# A helical minibinder against a STAS/SEC14 domain-containing protein

We began with an 80-residue minibinder whose two helices lay against a largely hydrophobic patch on its target, a STAS/SEC14 domain-containing protein from Gammaproteobacteria.

Starting binder: SLLRRLRRLYRIVKQFVRDLERVIPTLKRMLRESGGKNAELIQEFLDFLQRVLKRQRPRKVRVRRDVEEEEARVRRRGED

Target: MPMPVVTRVHPEENIIVHRATGQLEIDDITRAFDNAMADPDFRPGMNSLWDLRNAAVHSSPDKLQELVTHVALSRDRRGTRYRLAIVAQDSVLLMLADIFKALTGPLSFEVRIFRDDDEAWNWLRQGSTSAA

Modelled complex:
């Protein structure tokens, strides 16, 4: 496949889904992030799922920092107060996800890391858990 | 007003530092359990986080370059 990340925007669920397979570079993630915002169904503040269970990500600290900076500079277009779920099982990917979560803590969105796809979807769909 | 904004910024930076500090033990544990090229990668990120923490901790007055460096240093796989 020439596209290691496949992005789908689901406005009815207010969720953007990124599914990755194979070997990824950080630039593939940045491109998928930008592609979602260019989608005609995109709305600022949509929640997002990054399904990385079938992917390996190669990153240096500098490349990871570039991604965080890009996300921060995209605030006006991407929106705020949304949920970002990362689904991964590989230990190195989980480490990178943890670092990403910490580096983005000052930004206006919430990151959670899951090993299970169903739990990630449950979190993204509820938005507010107090209603139950 | 100005004091409320400064207090909020202080709390944000303080929490950011605490979040980064909490990741360090995980990386150190992974480093002890890893070998070969994974260990080298984990060490590279550990060194990076420790450099970020040194620059963000309120111990000494720093030159204003930290604003630009902070923007360039903060990164990870993005939202969407």
């Amino acid at each position: 496949m020439p596209m290691p990340v496949v992005t789908r925007v689901h406005p009815e669920e207010n969720i953007i889904v990124h599914r990755a397979t194979g070997q990824l570079e950080i630039d593939d993630i940045t491109r998928a992030f930008d592609n979602a915002m260019a989608d005609p169904d995109f709305r600022p503040g949509m929640n997002s799922l990054w399904d990385l269970r079938n992917a390996a990500v190669h990153s240096s600290p500098d490349k990871l920092q570039e991604l965080v900076t890009h996300v921060a500079l995209s605030r006006d277009r991407r929106g705020t107060r949304y949920r970002l779920a990362i689904v991964a099982q590989d230990s190195v990917l989980l480490m990178l996800a943890d670092i990403f979560k910490a580096l983005t803590g000052p930004l206006s969105f919430e990151v959670r890391i899951f090993r299970d796809d169903d739990e990630a979807w449950n979190w993204l769909r509820q938005g507010s858990t107090s209603a139950a | 007003s100005l004091l409320r904004r400064l207090r909020r910024l202080y709390r944000i930076v303080k929490q950011f530092v605490r979040d980064l500090e909490r990741v360090i033990p995980t990386l150190k544990r992974m480093l002890r359990e890893s070998g070969g090229k994974n260990a080298e990668l984990i060490q590279e990120f550990l060194d990076f986080l420790q450099r970020v923490l040194k620059r963000q901790r309120p111990r000494k007055v720093r030159v204003r370059r930290d604003v630009e460096e902070e923007e360039a240093r903060v990164r990870r796989r993005g939202e969407d």

The binder's first helix ran along the target from Pro106, past Leu103, Ala102 and Ile99, to Met95 and Ser91. Its second helix shared part of that strip and reached across to the target's Ser59, Ser60, Pro61 and Leu64. All the structures, and the effect of every substitution, were computed rather than measured.

## 1. Phe45 to Leu, Arg75 to Phe

The first mutant changed Phe45 to Leu and Arg75 to Phe. Phe45, on the second helix, touched the target's Ser59, Ser60, Pro61, Leu64, Met95, Leu96 and Ile99, while Arg75 had no stable contact.

Predicted affinity decreased sharply, and no reliable binding arrangement emerged. Leucine is hydrophobic too, but probably could not fill the space of the ring, although a contribution from Phe75 could not be excluded.

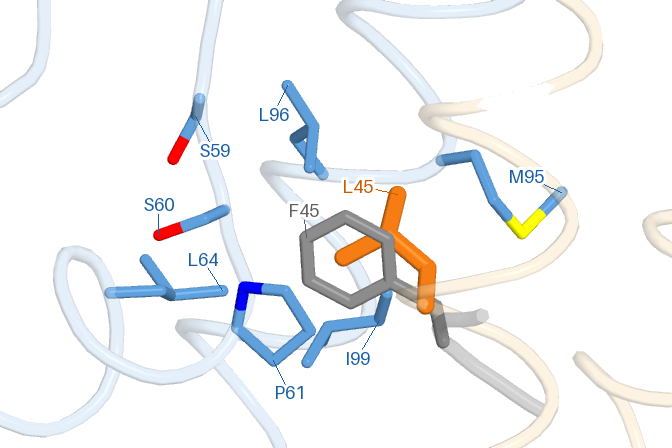
Phe45 to Leu among target residues including Pro61, Leu64, Met95 and Ile99, with the old side chain gray, the new one orange and the target's residues blue. Dashes in these pictures mark polar contacts in a single prediction; the description keeps to bonds found in a majority of the models.

## 2. Phe16 to Met, Arg77 to His

Back on the starting design, Phe16 became Met and Arg77 became His. Phe16, on the first helix, rested against the target's Ala102, Leu103 and Pro106; Arg77 lay outside the interface.

This mutant was predicted to bind more weakly. Met16 kept only Pro106, and His77 found no partner. The binder shifted, with Leu20 gaining the target's Leu103 and Leu27 losing its Ile99. A flexible methionine may have anchored this end less well than a ring.

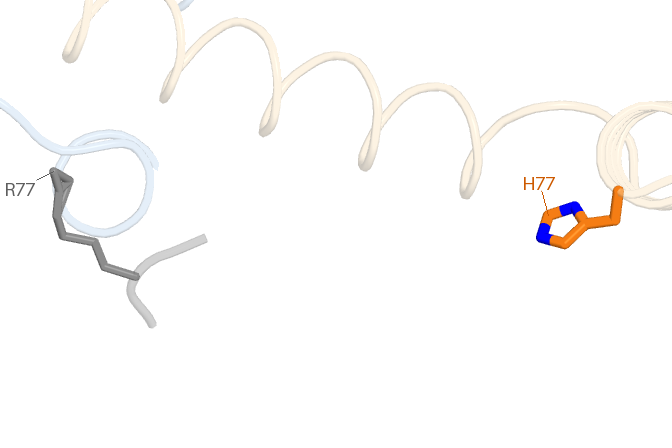
Arg77 to His, with the old binder laid onto the new pose and no target residue close enough to draw.

## 3. Val23 to Ile, Phe45 to Leu

Next, Val23 to Ile accompanied Phe45 to Leu. Val23 only grazed the target's Asp98, Ile99 and Ala102, whereas Phe45 sat at the heart of the interface.

Computed binding went down steeply, leaving no dependable pose. Leu45 had now fared poorly with different partners, which suggested that the missing ring was responsible.

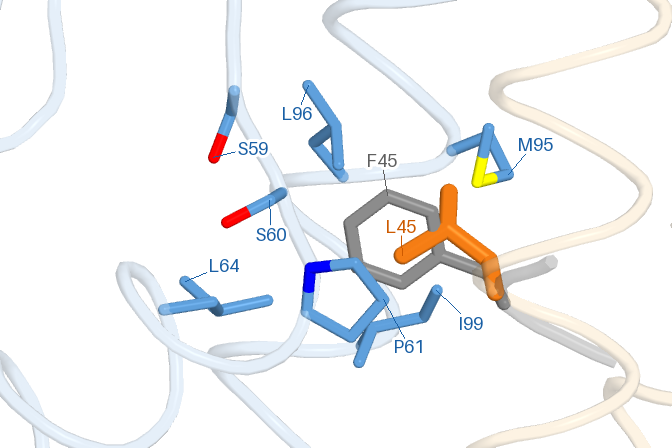
Phe45 to Leu beside the target's Ser59, Ser60, Pro61, Leu64, Met95, Leu96 and Ile99.

## 4. Leu49 to Gln, Glu79 to Lys

Here Leu49 became Gln and Glu79 became Lys. Leu49 leaned on the target's Ile99, and Glu79, near the binder's end, had no lasting contact.

The pair was predicted to destabilize the complex severely, and the binder's position became uncertain. Placing a polar amide against a greasy isoleucine was the likelier cause, though the charge reversal was not tested alone.

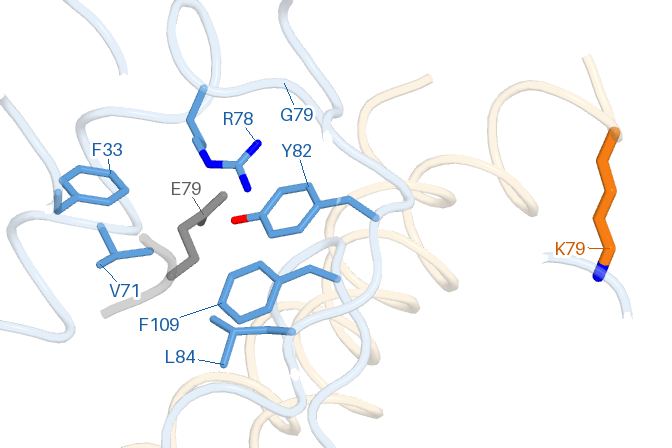
Glu79 to Lys, laid onto the earlier pose, with target residues including Phe33, Val71, Arg78 and Tyr82.

## 5. Arg29 to Gln, Asn38 to Gln

This mutant changed both Arg29 and Asn38 to Gln. Arg29 made no steady contact, and Asn38, early in the second helix, just brushed the target's Val92.

Predicted affinity increased, and the mutant became the running best, carrying both substitutions forward. The pose shifted, and Gln38 settled against Val92, while Gln29 stayed off the target. Glutamine's extra methylene may have supplied useful reach, but the credit could not be divided between the two changes.

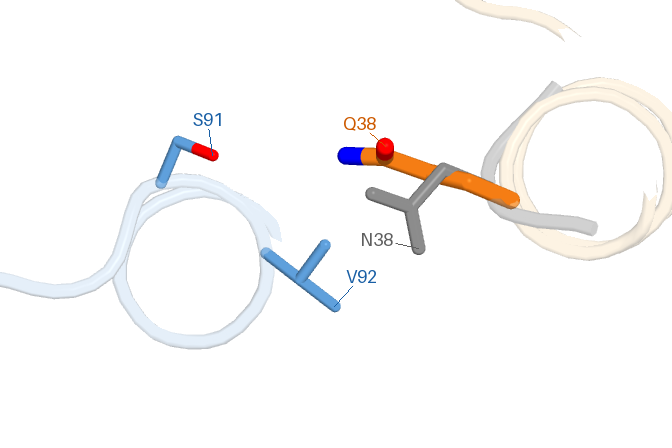
Asn38 to Gln beside the target's Ser91 and Val92.

## 6. Asp19 to Phe, Phe45 to Leu

On that new background, Asp19 became Phe and Phe45 became Leu. Asp19 now only skimmed the target's Ala102, while Phe45 retained its broad footprint.

The modelled interface deteriorated badly, with no trustworthy pose. An aromatic ring on the first helix apparently did not make up for the one removed from the second.

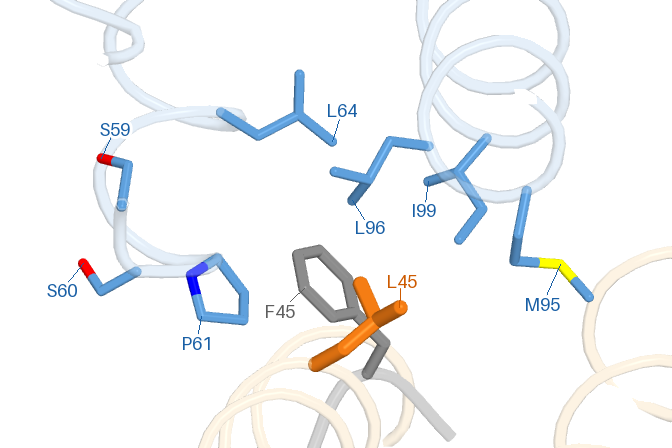
Phe45 to Leu near target residues including Pro61, Leu64, Leu96 and Ile99.

## 7. Glu44 to Gln, Phe48 to Glu

We then came to Glu44 to Gln and Phe48 to Glu, a helical turn apart. Both original residues touched the target's Pro61, and Phe48 also covered its Leu103.

The mutant was predicted to bind far more weakly and could not be placed with confidence. Glu48 was the natural suspect, since a carboxylate gives up favorable hydration when pressed against proline and leucine.

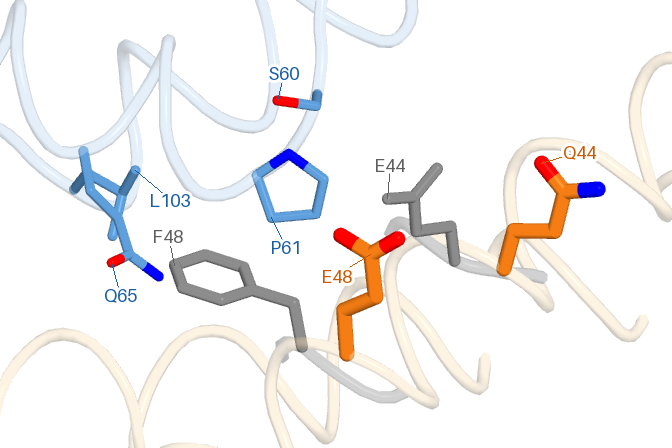
Phe48 to Glu and Glu44 to Gln, with the target's Ser60, Pro61, Gln65 and Leu103.

## 8. Phe16 to Gln, Ile42 to Met

Now Phe16 became Gln and Ile42 became Met. In the running best, Phe16 met the target's Leu103 and Pro106, and Ile42 met its Met95.

Computed binding was essentially unchanged, so neither substitution was kept. Gln16 lost Leu103, retained Pro106 and formed a hydrogen bond to the target's Ala102 backbone; Met42 still touched Met95. Elsewhere, Val23 gained the target's Asp98 and Ile99, and Met30 its Val92, while Leu27 lost Ile99, Gln38 lost Val92 and Phe45 lost Leu64. The gains and losses may simply have balanced.

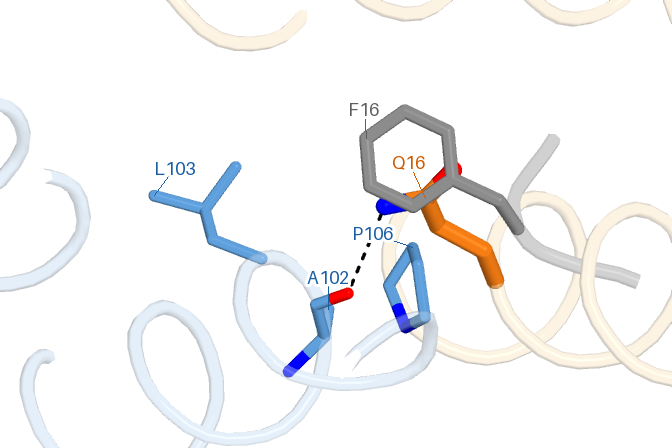
Phe16 to Gln beside the target's Ala102, Leu103 and Pro106.

## 9. Leu27 to Phe, Leu49 to Tyr

This mutant changed Leu27 to Phe and Leu49 to Tyr. The leucines met the target's Ile99 from different helices, and Leu27 also touched its Met95.

Predicted affinity decreased greatly, and no convincing pose remained. The space around Ile99 may have suited leucine too closely to accept rigid rings, though either substitution could have been responsible.

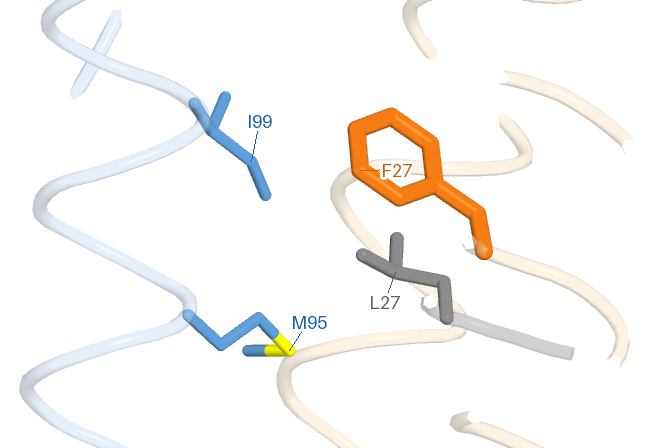
Leu27 to Phe, laid onto the earlier pose, with the target's Met95 and Ile99.

## 10. Met30 to Trp, Glu44 to Val

Next came Met30 to Trp and Glu44 to Val. Met30 lay against the target's Ser91 and Met95, and Glu44 against its Pro61.

Together they were predicted to destabilize the complex greatly, and the binder had no clear placement. Tryptophan may have been too bulky, and valine, branched close to the backbone, is a relatively poor helix former.

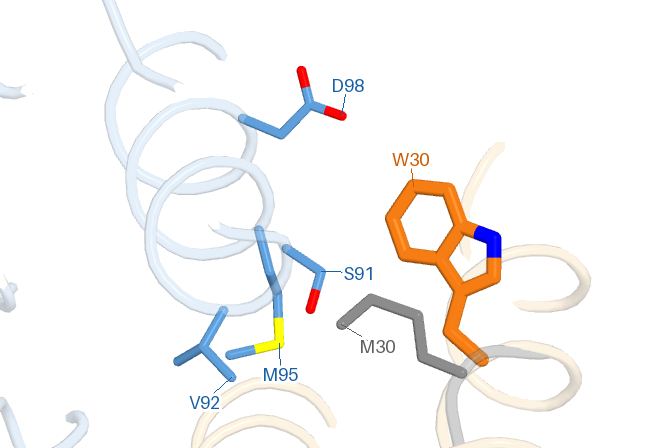
Met30 to Trp, laid onto the earlier pose, near the target's Ser91, Val92, Met95 and Asp98.

## 11. Leu27 to Gln, Met30 to Val

Here Leu27 became Gln and Met30 became Val. The original side chains shared the target's Met95, with Leu27 extending to Ile99 and Met30 to Ser91.

Computed binding went far down, without a reliable pose. One replacement was polar and the other shorter, so together they probably stripped hydrophobic cover from Met95.

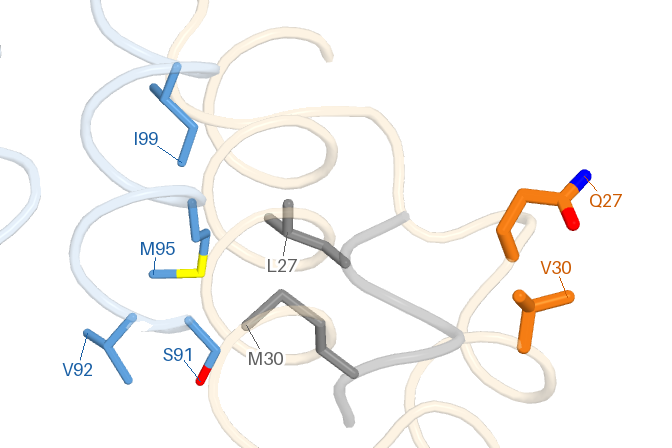
Leu27 to Gln and Met30 to Val, laid onto the earlier pose, with the target's Ser91, Val92, Met95 and Ile99.

## 12. Ile42 to Leu, Phe48 to Asp

On the second helix, Ile42 became Leu and Phe48 became Asp. Ile42 contacted the target's Met95, and Phe48 bridged its Pro61 and Leu103.

The modelled interface deteriorated severely, and the docking was uncertain. Leucine was a conservative exchange, so the short, charged aspartate, unable to bridge those nonpolar residues, was the more plausible cause.

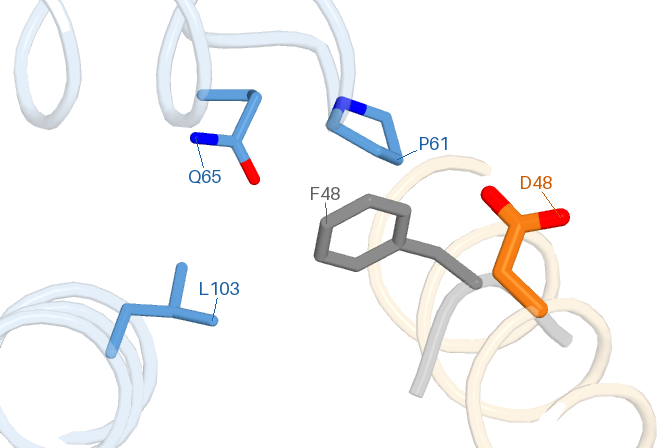
Phe48 to Asp, laid onto the earlier pose, beside the target's Pro61, Gln65 and Leu103.

## 13. Gln38 to Met, Phe48 to Asp

This mutant paired Gln38 to Met with Phe48 to Asp. Gln38 rested on the target's Val92, and Phe48 on its Pro61 and Leu103.

It was predicted to bind much more weakly, again with no settled pose. Methionine could reasonably suit a valine neighbor, but any benefit was probably masked by the acid at position 48.

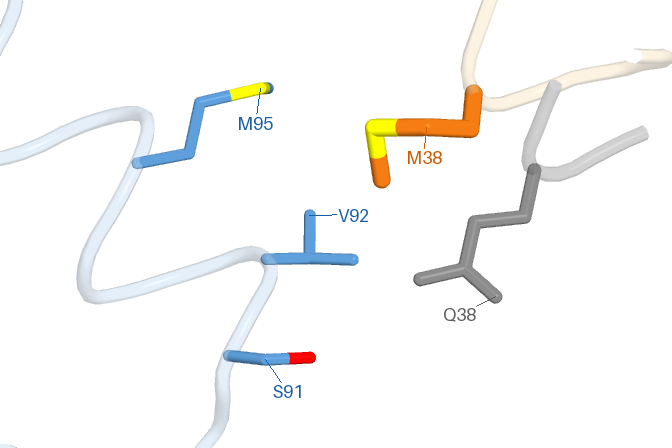
Gln38 to Met, laid onto the earlier pose, near the target's Ser91, Val92 and Met95.

## 14. Glu44 to Leu, Phe48 to Tyr

Then Glu44 became Leu and Phe48 became Tyr. Both had flanked the target's Pro61, with Phe48 also reaching its Leu103.

Predicted affinity held about level, and the running best stayed in place. Leu44 still touched Pro61. Tyr48 preserved the ring's contacts and added a hydrogen bond to the target's Gln65. Keeping the ring seemed to matter more than adding the bond, perhaps because exposed polar groups already bond well with water.

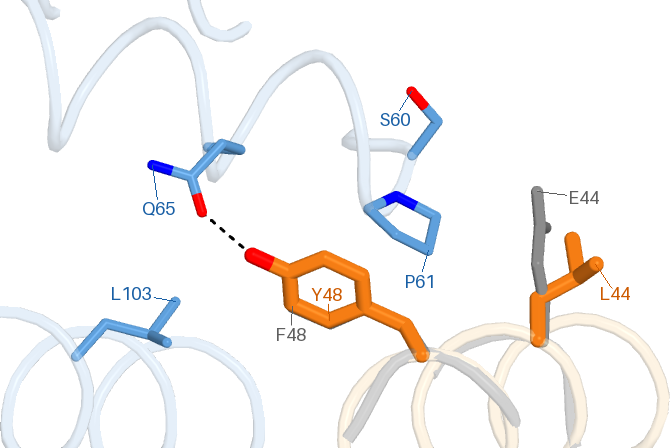
Phe48 to Tyr and Glu44 to Leu, with the target's Ser60, Pro61, Gln65 and Leu103.

## 15. Asp19 to Asn, Phe48 to Glu

Here Asp19 became Asn and Phe48 became Glu. Asp19 had only marginal contact with the target's Ala102, while Phe48 spanned its Pro61 and Leu103.

Computed binding went down drastically, and no credible pose was found. Every mutant with an acid at position 48 had now behaved this way, which pointed to that position more than to the mild change at 19.

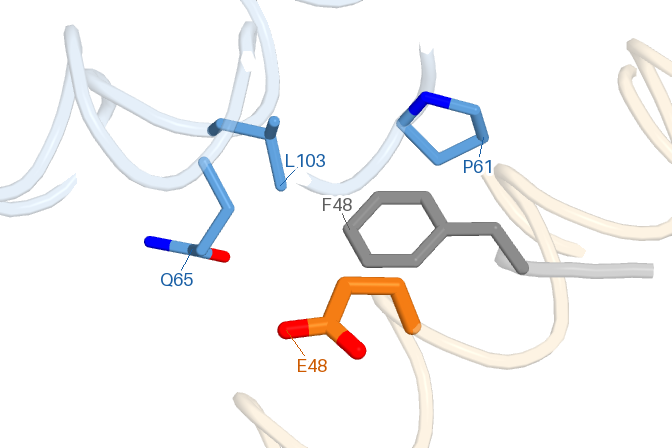
Phe48 to Glu, laid onto the earlier pose, beside the target's Pro61, Gln65 and Leu103.

## 16. Leu41 to Asn, Glu44 to Tyr

This mutant changed Leu41 to Asn and Glu44 to Tyr. Leu41 lightly touched the target's Ser59 and Val92, and Glu44 lay against its Pro61.

The modelled interface deteriorated markedly. Tyr44 kept Pro61, and Asn41 still grazed Ser59 but no longer Val92. These small contact changes did not explain so large a drop, although asparagine's low helix propensity may have contributed.

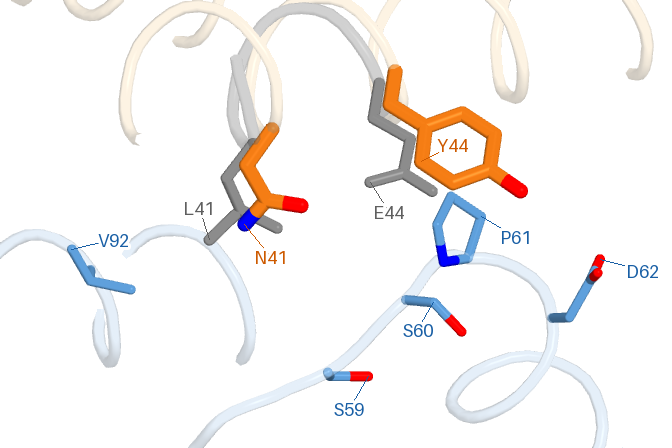
Glu44 to Tyr and Leu41 to Asn, with the target's Ser59, Ser60, Pro61, Asp62 and Val92.

## 17. Phe16 to His, Glu44 to Ala

Here Phe16 became His and Glu44 became Ala. Phe16 had covered the target's Leu103 and Pro106, and Glu44 had touched its Pro61.

The mutant was predicted to bind more tightly and became the running best. His16 kept both contacts and added a hydrogen bond to the target's Ala102 backbone. Ala44 still touched Pro61, and Phe48 gained contact with the target's Gln65. Histidine may have combined phenylalanine's flat packing with the bond seen for glutamine, while alanine favors a helix. Neither substitution was tested alone.

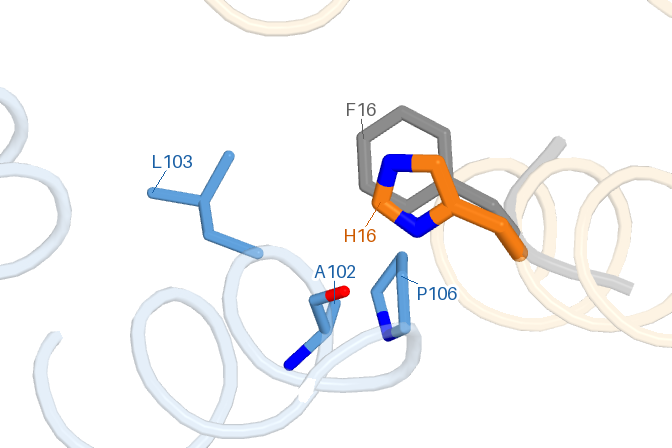
Phe16 to His beside the target's Ala102, Leu103 and Pro106.

## What the predictions favor

Mutant 17 was the overall best, carrying Phe16 to His, Arg29 to Gln, Asn38 to Gln and Glu44 to Ala. It was predicted to bind far more tightly than the starting design, with a confidently modelled interface.

Final binder: SLLRRLRRLYRIVKQHVRDLERVIPTLKQMLRESGGKQAELIQAFLDFLQRVLKRQRPRKVRVRRDVEEEEARVRRRGED

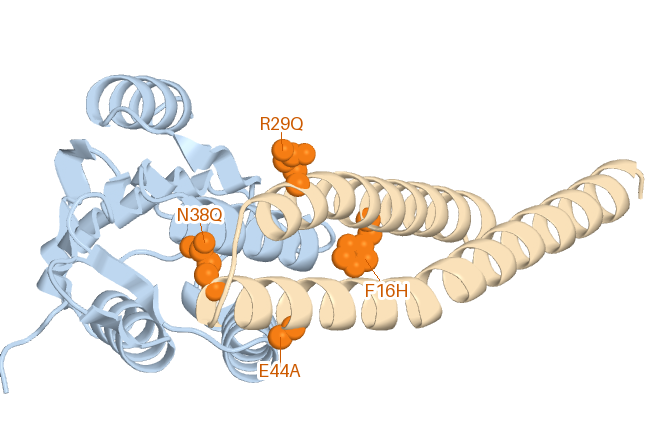
The whole final complex, with the target pale blue, the binder pale orange and the side chains that differ from the start as orange spheres.

Above all, the predictions favored aromatic anchors on the binder's second helix: Phe45 between the target's Pro61, Leu64, Met95, Leu96 and Ile99, and Phe48, or tyrosine, across its Pro61 and Leu103. Around the target's Met95 and Ile99, they favored medium-sized hydrophobic side chains, namely the binder's Leu27, Met30, Ile42 and Leu49.

At the edges, the favored binder had a hydrogen-bonding ring at position 16 beside the target's Ala102, a glutamine at 38 reaching its Val92, and a small alanine at 44 beside its Pro61. Because substitutions came in pairs, these individual preferences remained inferences. The clearest things to avoid were leucine at 45 and an acid at 48, followed, less certainly, by bulky rings or polar amides against the target's Met95 and Ile99.